Reading a nanobody interface on a bacterial phosphatase

The binder covers a patch of helices and adjoining loops, rich in charged and polar side chains, on a protein tyrosine/serine phosphatase from Bacteroidota. All structures and outcomes here are computed predictions, and none comes from an experiment.

Target sequence: MKMYKRTFVLAGLLLVLCVSNAGAQTLTRSEKWGKPVERNYLHNLYSICETVFRSEQPDSLAFSELSTMGVKSILNLRDKHSDSKLVGGLPLNLYNVNMKASDFSDKEIVESLQILHKSPKPVLVHCKHGSDRTGVVIAMYRIVFQNWTKKEAIDEMINGNYGFHQKYTNIPLYIEQVNVEKIRQLVFSTN

Starting nanobody (VHH): EVQLQESGGGLVQAGGSLRLSCAASGRTISTYDIGWFRQAPGKEREFVAEIRSKGGRTYYADSVKGRFTISRDNAKNTVYLQMNSLKPEDTAVYYCAAWNVDEPNTTYWGQGTQVTVSS

Computed backbone of the complex, before any changes:
């Protein structure tokens, strides 16, 4: 994966020399960025805030872990994929927005943000890897609900160690060009 | 800056039709996405319809699909909302809104036009 080639923050020289466990420089993670959550059956799991999580595709054991953690709702961004069989009888509210990482529009973003706003909390957002479709939805969540700048949200998406795939140049471009006020009006208007 | 003025509202019996206009001035609207919203007294503002600048694609709220049609006439700098088969629940003030990619933090609103559908 080429995701980590674009930007790195070099750590201070002294700590690099003293803590050179792998010979690599440590990256400084912003306190505002998603906080990793370690679990046995679910990877790429981060807390975005108290009510929103992001991750890779959960399997059945991972959904059981999520339910035990108190998660109430699941937003699945995968095209033509359902979590229902994997969730089984667990008490999770399931939502789906069919989204392609290479080809999406304001429609998928608005629907996803409406679900994040209205669904029982906490909510987990996922796609296949939890990187690209999840990345753009969380970036837009930061912008619309937390008033982050486009630059801050893109920086977290790309450099936050979520596995963003650099080939999706359409994703940062979408965020750069989107009319944020249009998205706000659509998200906060009733249907 | 673009300025928007709605017109065409009024009183109509259920089952009737009205055509709303959103006339723009100050700038051409050919590069703007245009939406219609409505708000009844004591209710939240509700999305009605949108027409995109690129490709002319349209979107409708479920409550108006099949009854309302949004269209754009760039030569007249105007967007229309044709409202057919009107129901009392369509009664509201109707607003048009405009967005351009070059002004990502701005919604331009019209003043609104009253539509009243009597039973």
């Amino acid at each position: 994966m080429k995701m980590y080639k674009r930007t790195f923050v070099l750590a201070g020289l002294l700590l690099v020399l003293c803590v050179s466990n792998a010979g690599a420089q440590t990256l400084t993670r912003s306190e505002k960025w998603g906080k990793p959550v370690e679990r046995n059956y679910l990877h790429n799991l981060y807390s975005i805030c108290e009510t929103v999580f992001r991750s890779e595709q959960p399997d059945s054991l991972a959904f059981s872990e999520l339910s035990t953690m108190g998660v109430k709702s699941i937003l699945n961004l995968r095209d033509k994929h359902s979590d229902s069989k994997l969730v089984g009888g667990l008490p999770l509210n399931l939502y789906n927005v069919n989204m392609k990482a290479s080809d999406f529009s304001d429609k998928e973003i608005v629907e996803s943000l409406q679900i994040l706003h209205k669904s029982p909390k906490p909510v987990l957002v996922h796609c296949k890897h939890g990187s690209d479709r999840t990345g753009v939805v969380i970036a837009m969540y930061r912008i619309v609900f937390q008033n982050w700048t486009k630059k801050e949200a893109i920086d977290e998406m790309i450099n936050g160690n979520y596995g963003f795939h650099q080939k999706y140049t359409n994703i940062p471009l979408y965020i750069e060009q989107v009319n944020v006020e249009k998205i706000r009006q659509l998200v906060f208007s009733t249907n | 800056e673009v300025q928007l003025q709605e017109s065409g509202g009024g009183l109509v019996q259920a089952g009737g039709s009205l055509r709303l206009s959103c006339a723009a001035s100050g700038r051409t609207i050919s590069t703007y996405d245009i939406g219609w919203f409505r708000q009844a007294p004591g209710k939240e503002r509700e999305f009605v319809a949108e027409i995109r600048s690129k490709g002319g694609r349209t979107y409708y709220a479920d409550s108006v699909k099949g009854r309302f049609t949004i269209s754009r006439d760039n030569a007249k700098n105007t967007v229309y909302l044709q409202m057919n088969s009107l129901k009392p629940e369509d009664t509201a003030v109707y607003y048009c809104a405009a967005w351009n990619v070059d002004e990502p933090n701005t919604t331009y609103w019209g003043q609104g036009t009253q539509v009243t559908v009597s039973s």

Numbering runs sequentially along each chain and follows no antibody scheme. Every edit is to the binder, and each trial is compared with the working design, the best so far.

Trial 1. What does P104D do in CDR3?

Result: Predicted binding is much weaker. P104 forms backbone hydrogen bonds with target V180 and E181, while the variant cannot be placed reliably. Losing proline's rigidity may unsettle the loop in this setting.

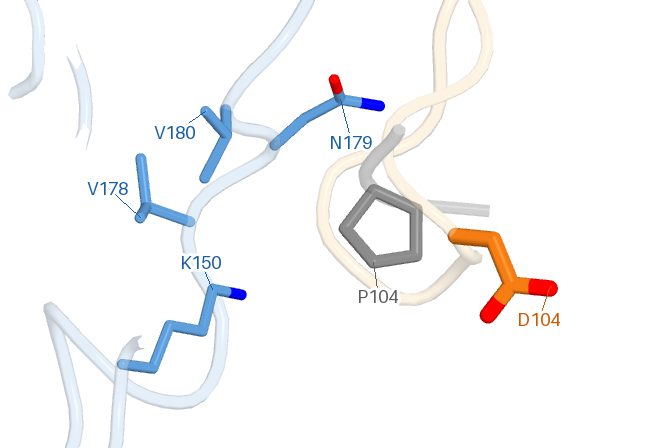
P104D overlaid on the earlier pose near target K150, N179 and V180, with the old side chain gray, the new one orange and target residues blue. These views use one predicted model apiece and draw its polar contacts as dashes; a bond that most other predictions lack is treated as absent in the text.

Trial 2. How does Y59I/T107Y fare?

Result: It underperforms badly in silico. Y59 in CDR2 rests against target K107, and the binder's T107 in CDR3 against target Q185. One edit removes a ring and the other adds one, but no dependable pose emerges to show which matters.

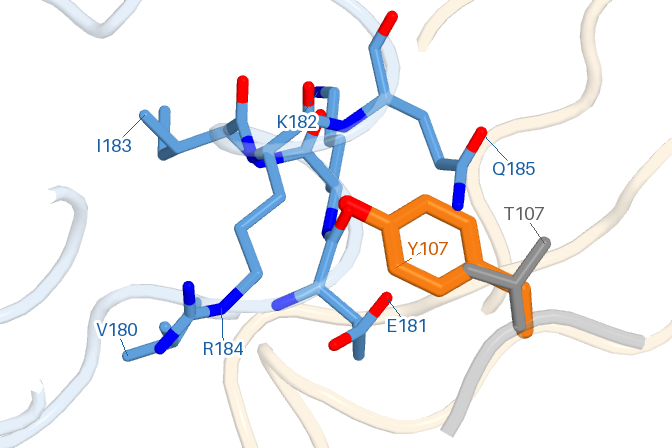
T107Y overlaid on the earlier pose near target E181, K182 and Q185.

Trial 3. What follows from P104N/T106H in CDR3?

Result: Predicted affinity decreases sharply. P104 supplies backbone hydrogen bonds, whereas T106 only grazes target N179 and E181. The variant's placement is uncertain, so neither edit can be singled out.

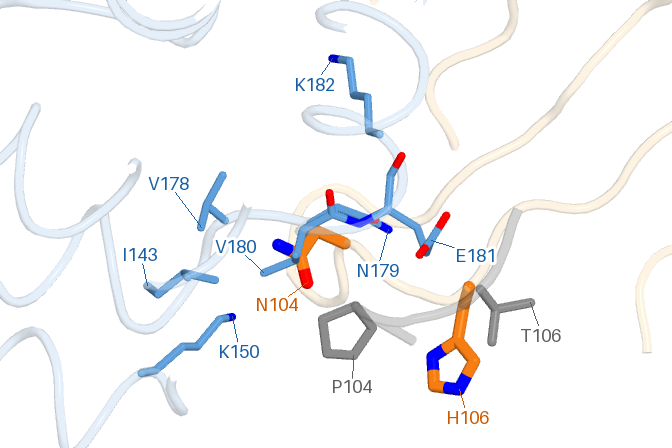
P104N/T106H overlaid on the earlier pose near target K150, N179 and E181.

Trial 4. What about W99F/V101I, also in CDR3?

Result: The modelled interaction gets much weaker. W99 lies against target N179, K182 and Q185, and V101 against Q177. Both edits keep hydrophobic character, yet no trustworthy pose remains, suggesting that size or shape matters at one or both positions.

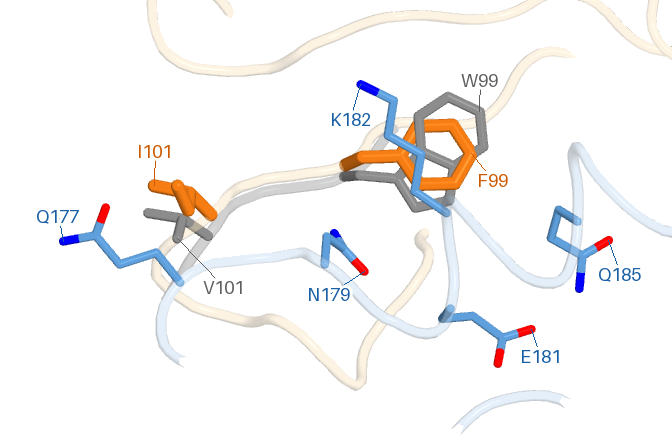
W99F/V101I with target Q177, N179, K182 and Q185.

Trial 5. What happens with Y59W in CDR2?

Result: The variant is predicted to bind far more tightly. Tyrosine meets only target K107, while tryptophan also reaches V110 and L186. Its broader ring probably covers this nonpolar patch better. Elsewhere, binder R45 gains a hydrogen bond to target Q185 and binder R52 sits farther from the like-charged K182, though binder E50 now lies near the acidic D106. Y59W enters the working design.

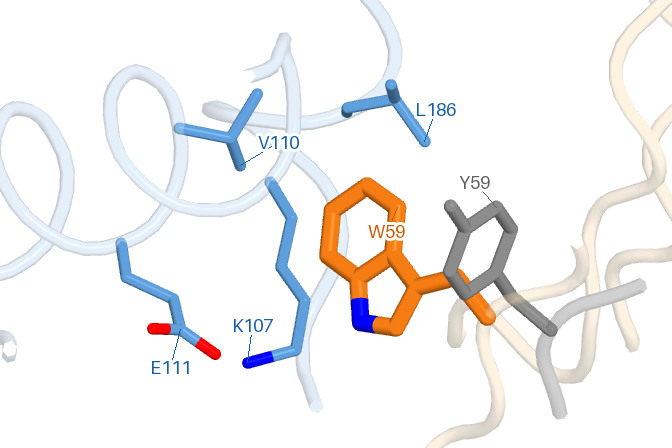
Y59W with target K107, V110 and L186.

Trial 6. How does P104D/T107S perform?

Result: Predicted affinity increases. D104 forms a salt bridge with target K150 and keeps hydrogen bonds to the backbone of V180 and E181. The smaller S107 only brushes target E181 and Q185, and binder F47 gains contact with N191. The new charge pair is a plausible cause, but P104D alone fared poorly in trial 1, so its value may depend on W59 or S107. Both edits are carried forward.

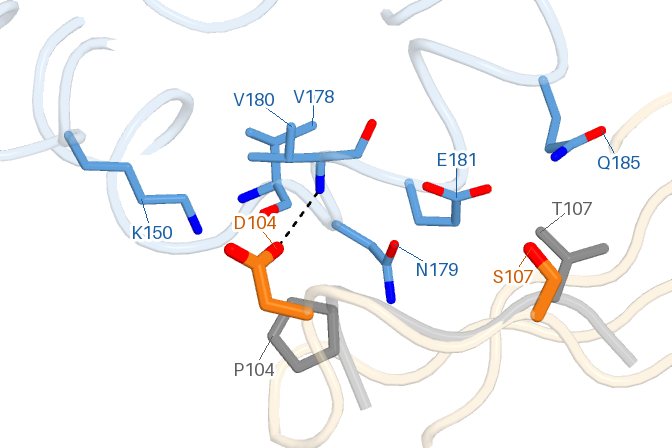
P104D/T107S with target K150, V180, E181 and Q185.

Trial 7. What is the effect of W59M?

Result: Predicted binding is far weaker. Methionine keeps tryptophan's contacts with target D106, K107 and L186 but loses V110. Binder F47 also loses N191, and binder K65 comes near the like-charged K107. A slim, flexible chain seems a poor substitute for the broad ring.

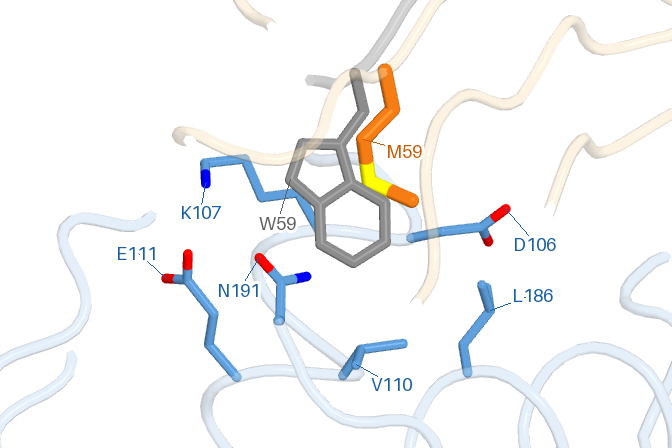
W59M with target D106, K107, V110 and L186.

Trial 8. What does D33T do in CDR1?

Result: The modelled interaction weakens greatly, with no reliable pose. D33 sits near the acidic target D106 but forms a salt bridge with K182. Neutral threonine would remove both the repulsion and the attraction, and the attraction appears to matter more.

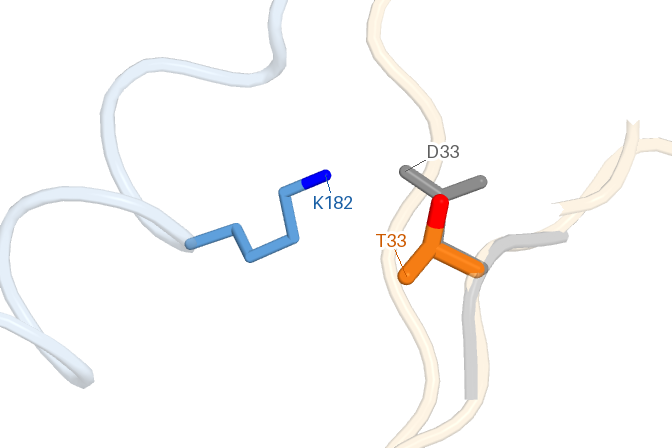
D33T overlaid on the earlier pose beside target K182.

Trial 9. How does W99Y/S107R compare?

Result: It is predicted to bind much more weakly. The pair shrinks the ring lying against target N179, K182 and Q185, and puts a long cation where serine makes only slight contact. Lost packing or crowding could be responsible, but the pose is too uncertain to tell.

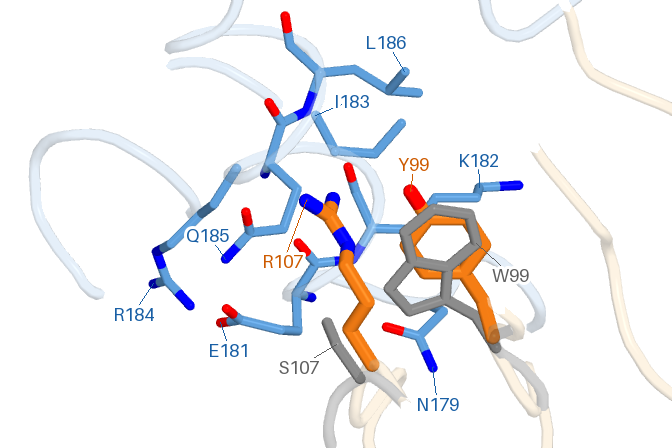
W99Y/S107R overlaid on the earlier pose near target N179, E181, K182 and Q185.

Trial 10. What comes of D33T/R52Q?

Result: Predicted affinity falls steeply, and the placement is unreliable. In the working design, R52 of CDR2 forms a salt bridge with target D106, and D33 with K182. Both charges disappear here. Since D33T alone does similar harm, this says little about glutamine.

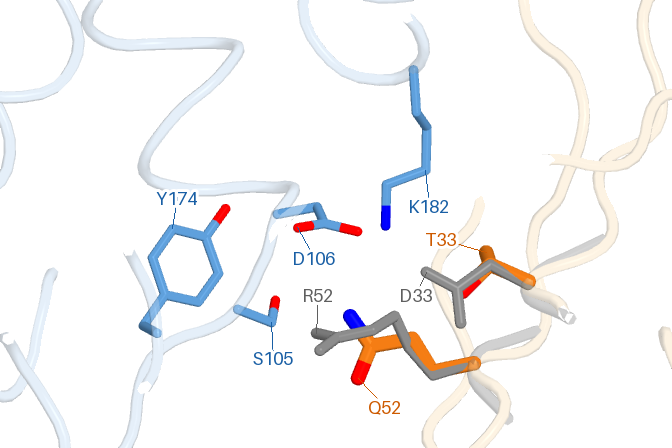
D33T/R52Q overlaid on the earlier pose near target D106 and K182.

Trial 11. What about E50K/D104Q?

Result: The variant underperforms heavily in silico and has no convincing pose. E50 in CDR2 pairs with target K182, and D104 with K150. Reversing the first charge and neutralizing the second would remove both salt bridges, though their separate costs are unknown.

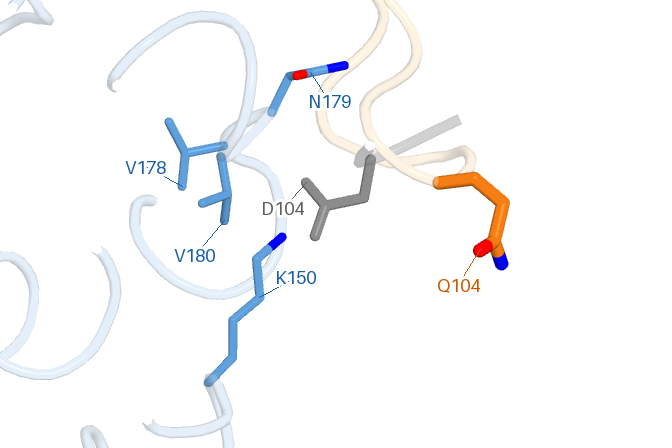
D104Q overlaid on the earlier pose near target K150, N179 and V180.

Trial 12. How does D33E/D104I fare?

Result: Predicted binding is much weaker, again without a dependable pose. Glutamate keeps the charge facing target K182 but lengthens its reach, while isoleucine cannot pair with K150. Either could hurt, so glutamate's suitability remains open.

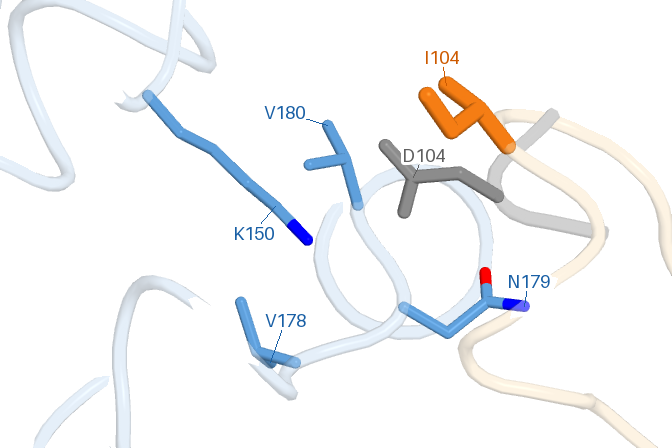
D104I overlaid on the earlier pose near target K150, N179 and V180.

Trial 13. What follows from R57S/V101F?

Result: Predicted affinity is essentially unchanged. Serine in CDR2 gives up arginine's salt bridge with target D103 and its contact with S105. F101 only skims target Q177, which valine rests against. These contacts may contribute little, unless the edits offset each other. Neither edit is kept.

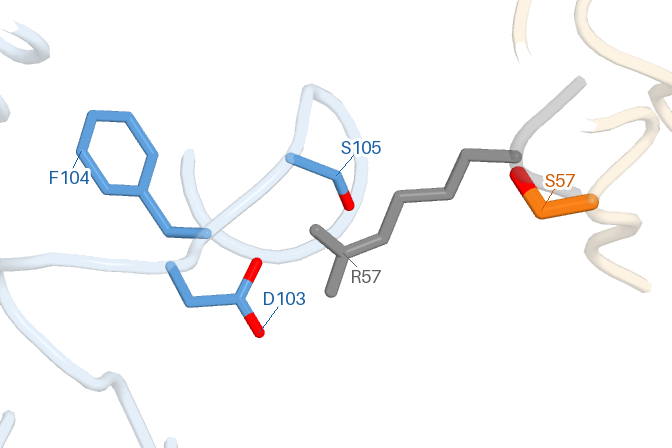
R57S with target D103, F104 and S105.

Trial 14. What is the effect of D33G?

Result: The modelled interaction gets far weaker, and no pose can be trusted. Glycine has no side chain to meet target K182 and may also loosen CDR1. Together with D33T, this suggests that the aspartate's salt bridge helps anchor the binder.

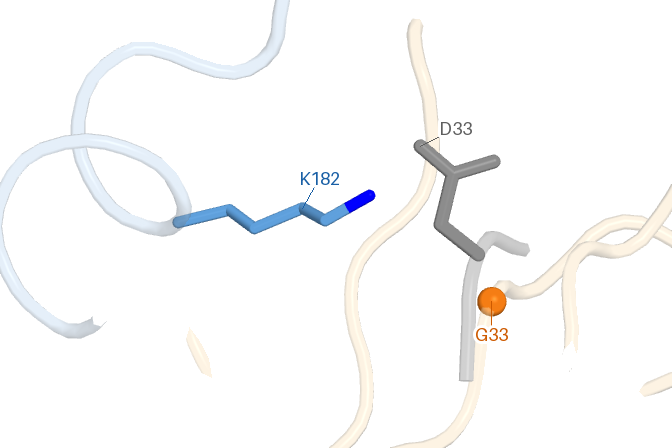
D33G with target K182.

Trial 15. How does R52Y/T106H perform?

Result: It outperforms the working design in silico. Arginine pairs with target D106 but lies near the positive K182. Tyrosine avoids that repulsion, lies against S105 and D106, and hydrogen bonds to both the side chain and backbone of D106. Binder H106, like threonine, only grazes target N179 and E181. The contacts point toward tyrosine, although no variant isolates it. Both edits join the working design.

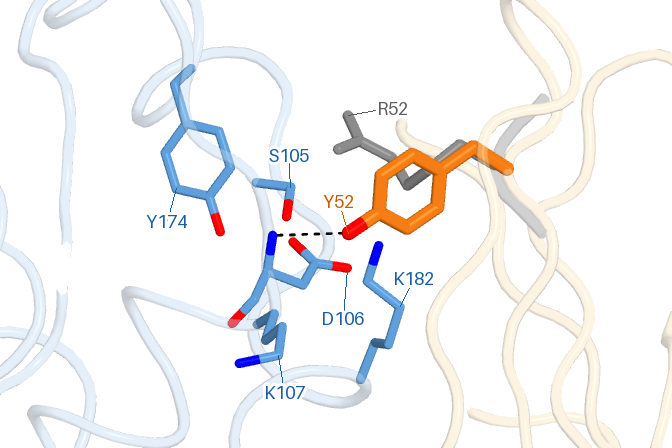
R52Y with target S105, D106 and K182.

Trial 16. What happens with D104P/N105S?

Result: The variant is predicted to bind far more weakly. Proline loses the salt bridge with target K150 and the backbone hydrogen bonds with V180 and E181. Binder position 105 makes only faint contact with E181 either way. The loss of D104 is the likelier cause, although proline made those backbone bonds in the starting design and N105S could alter the loop.

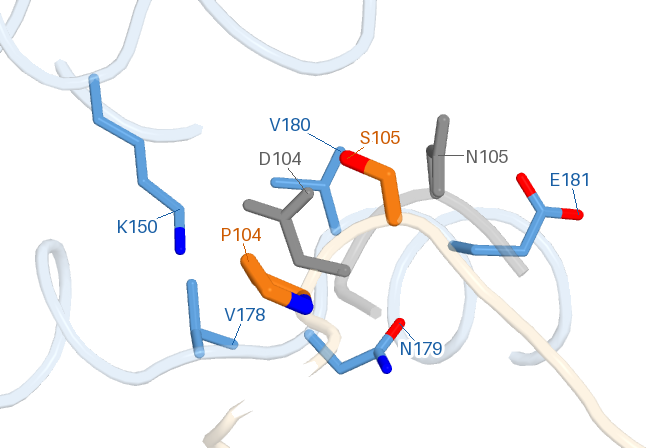
D104P/N105S with target K150, N179, V180 and E181.

The best design overall comes from trial 15 and carries R52Y/Y59W/P104D/T106H/T107S. Its interface is modelled with confidence, and its predicted binding is far stronger than that of the start.

Final sequence: EVQLQESGGGLVQAGGSLRLSCAASGRTISTYDIGWFRQAPGKEREFVAEIYSKGGRTWYADSVKGRFTISRDNAKNTVYLQMNSLKPEDTAVYYCAAWNVDEDNHSYWGQGTQVTVSS

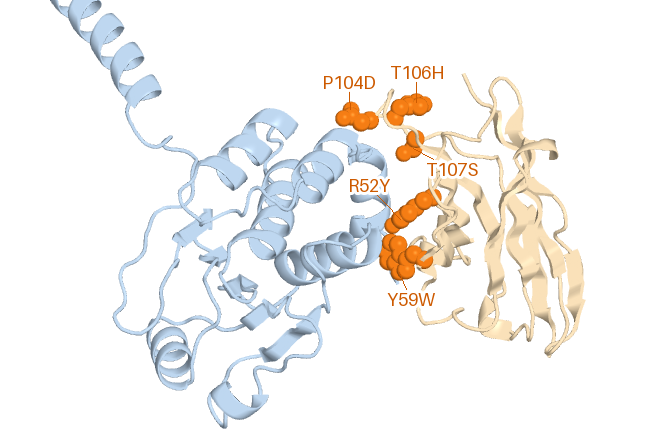
The final complex, with the target pale blue, the binder pale orange and side chains that differ from the start as orange spheres.

What does this target want from a binder? The predictions most clearly favor tryptophan at binder position 59, spanning target K107, V110 and L186, and aspartate at 33, facing target K182. With evidence only from paired edits, they also favor E50 beside K182, a hydrogen-bonding tyrosine at 52 against D106, and tryptophan at 99 against N179 and K182. Aspartate at 104 pairs with target K150, but is favored only in designs that also carry W59 and S107.

Binder framework residues F37, E44, R45, F47 and W109 meet the target between Q185 and T190, though no trial tests them. R57 and V101 appear more forgiving. The predictions argue against a smaller side chain at 59 and against removing the acids that face the target's lysines. More tentatively, they disfavor a smaller ring at 99 or a bulky residue at 107.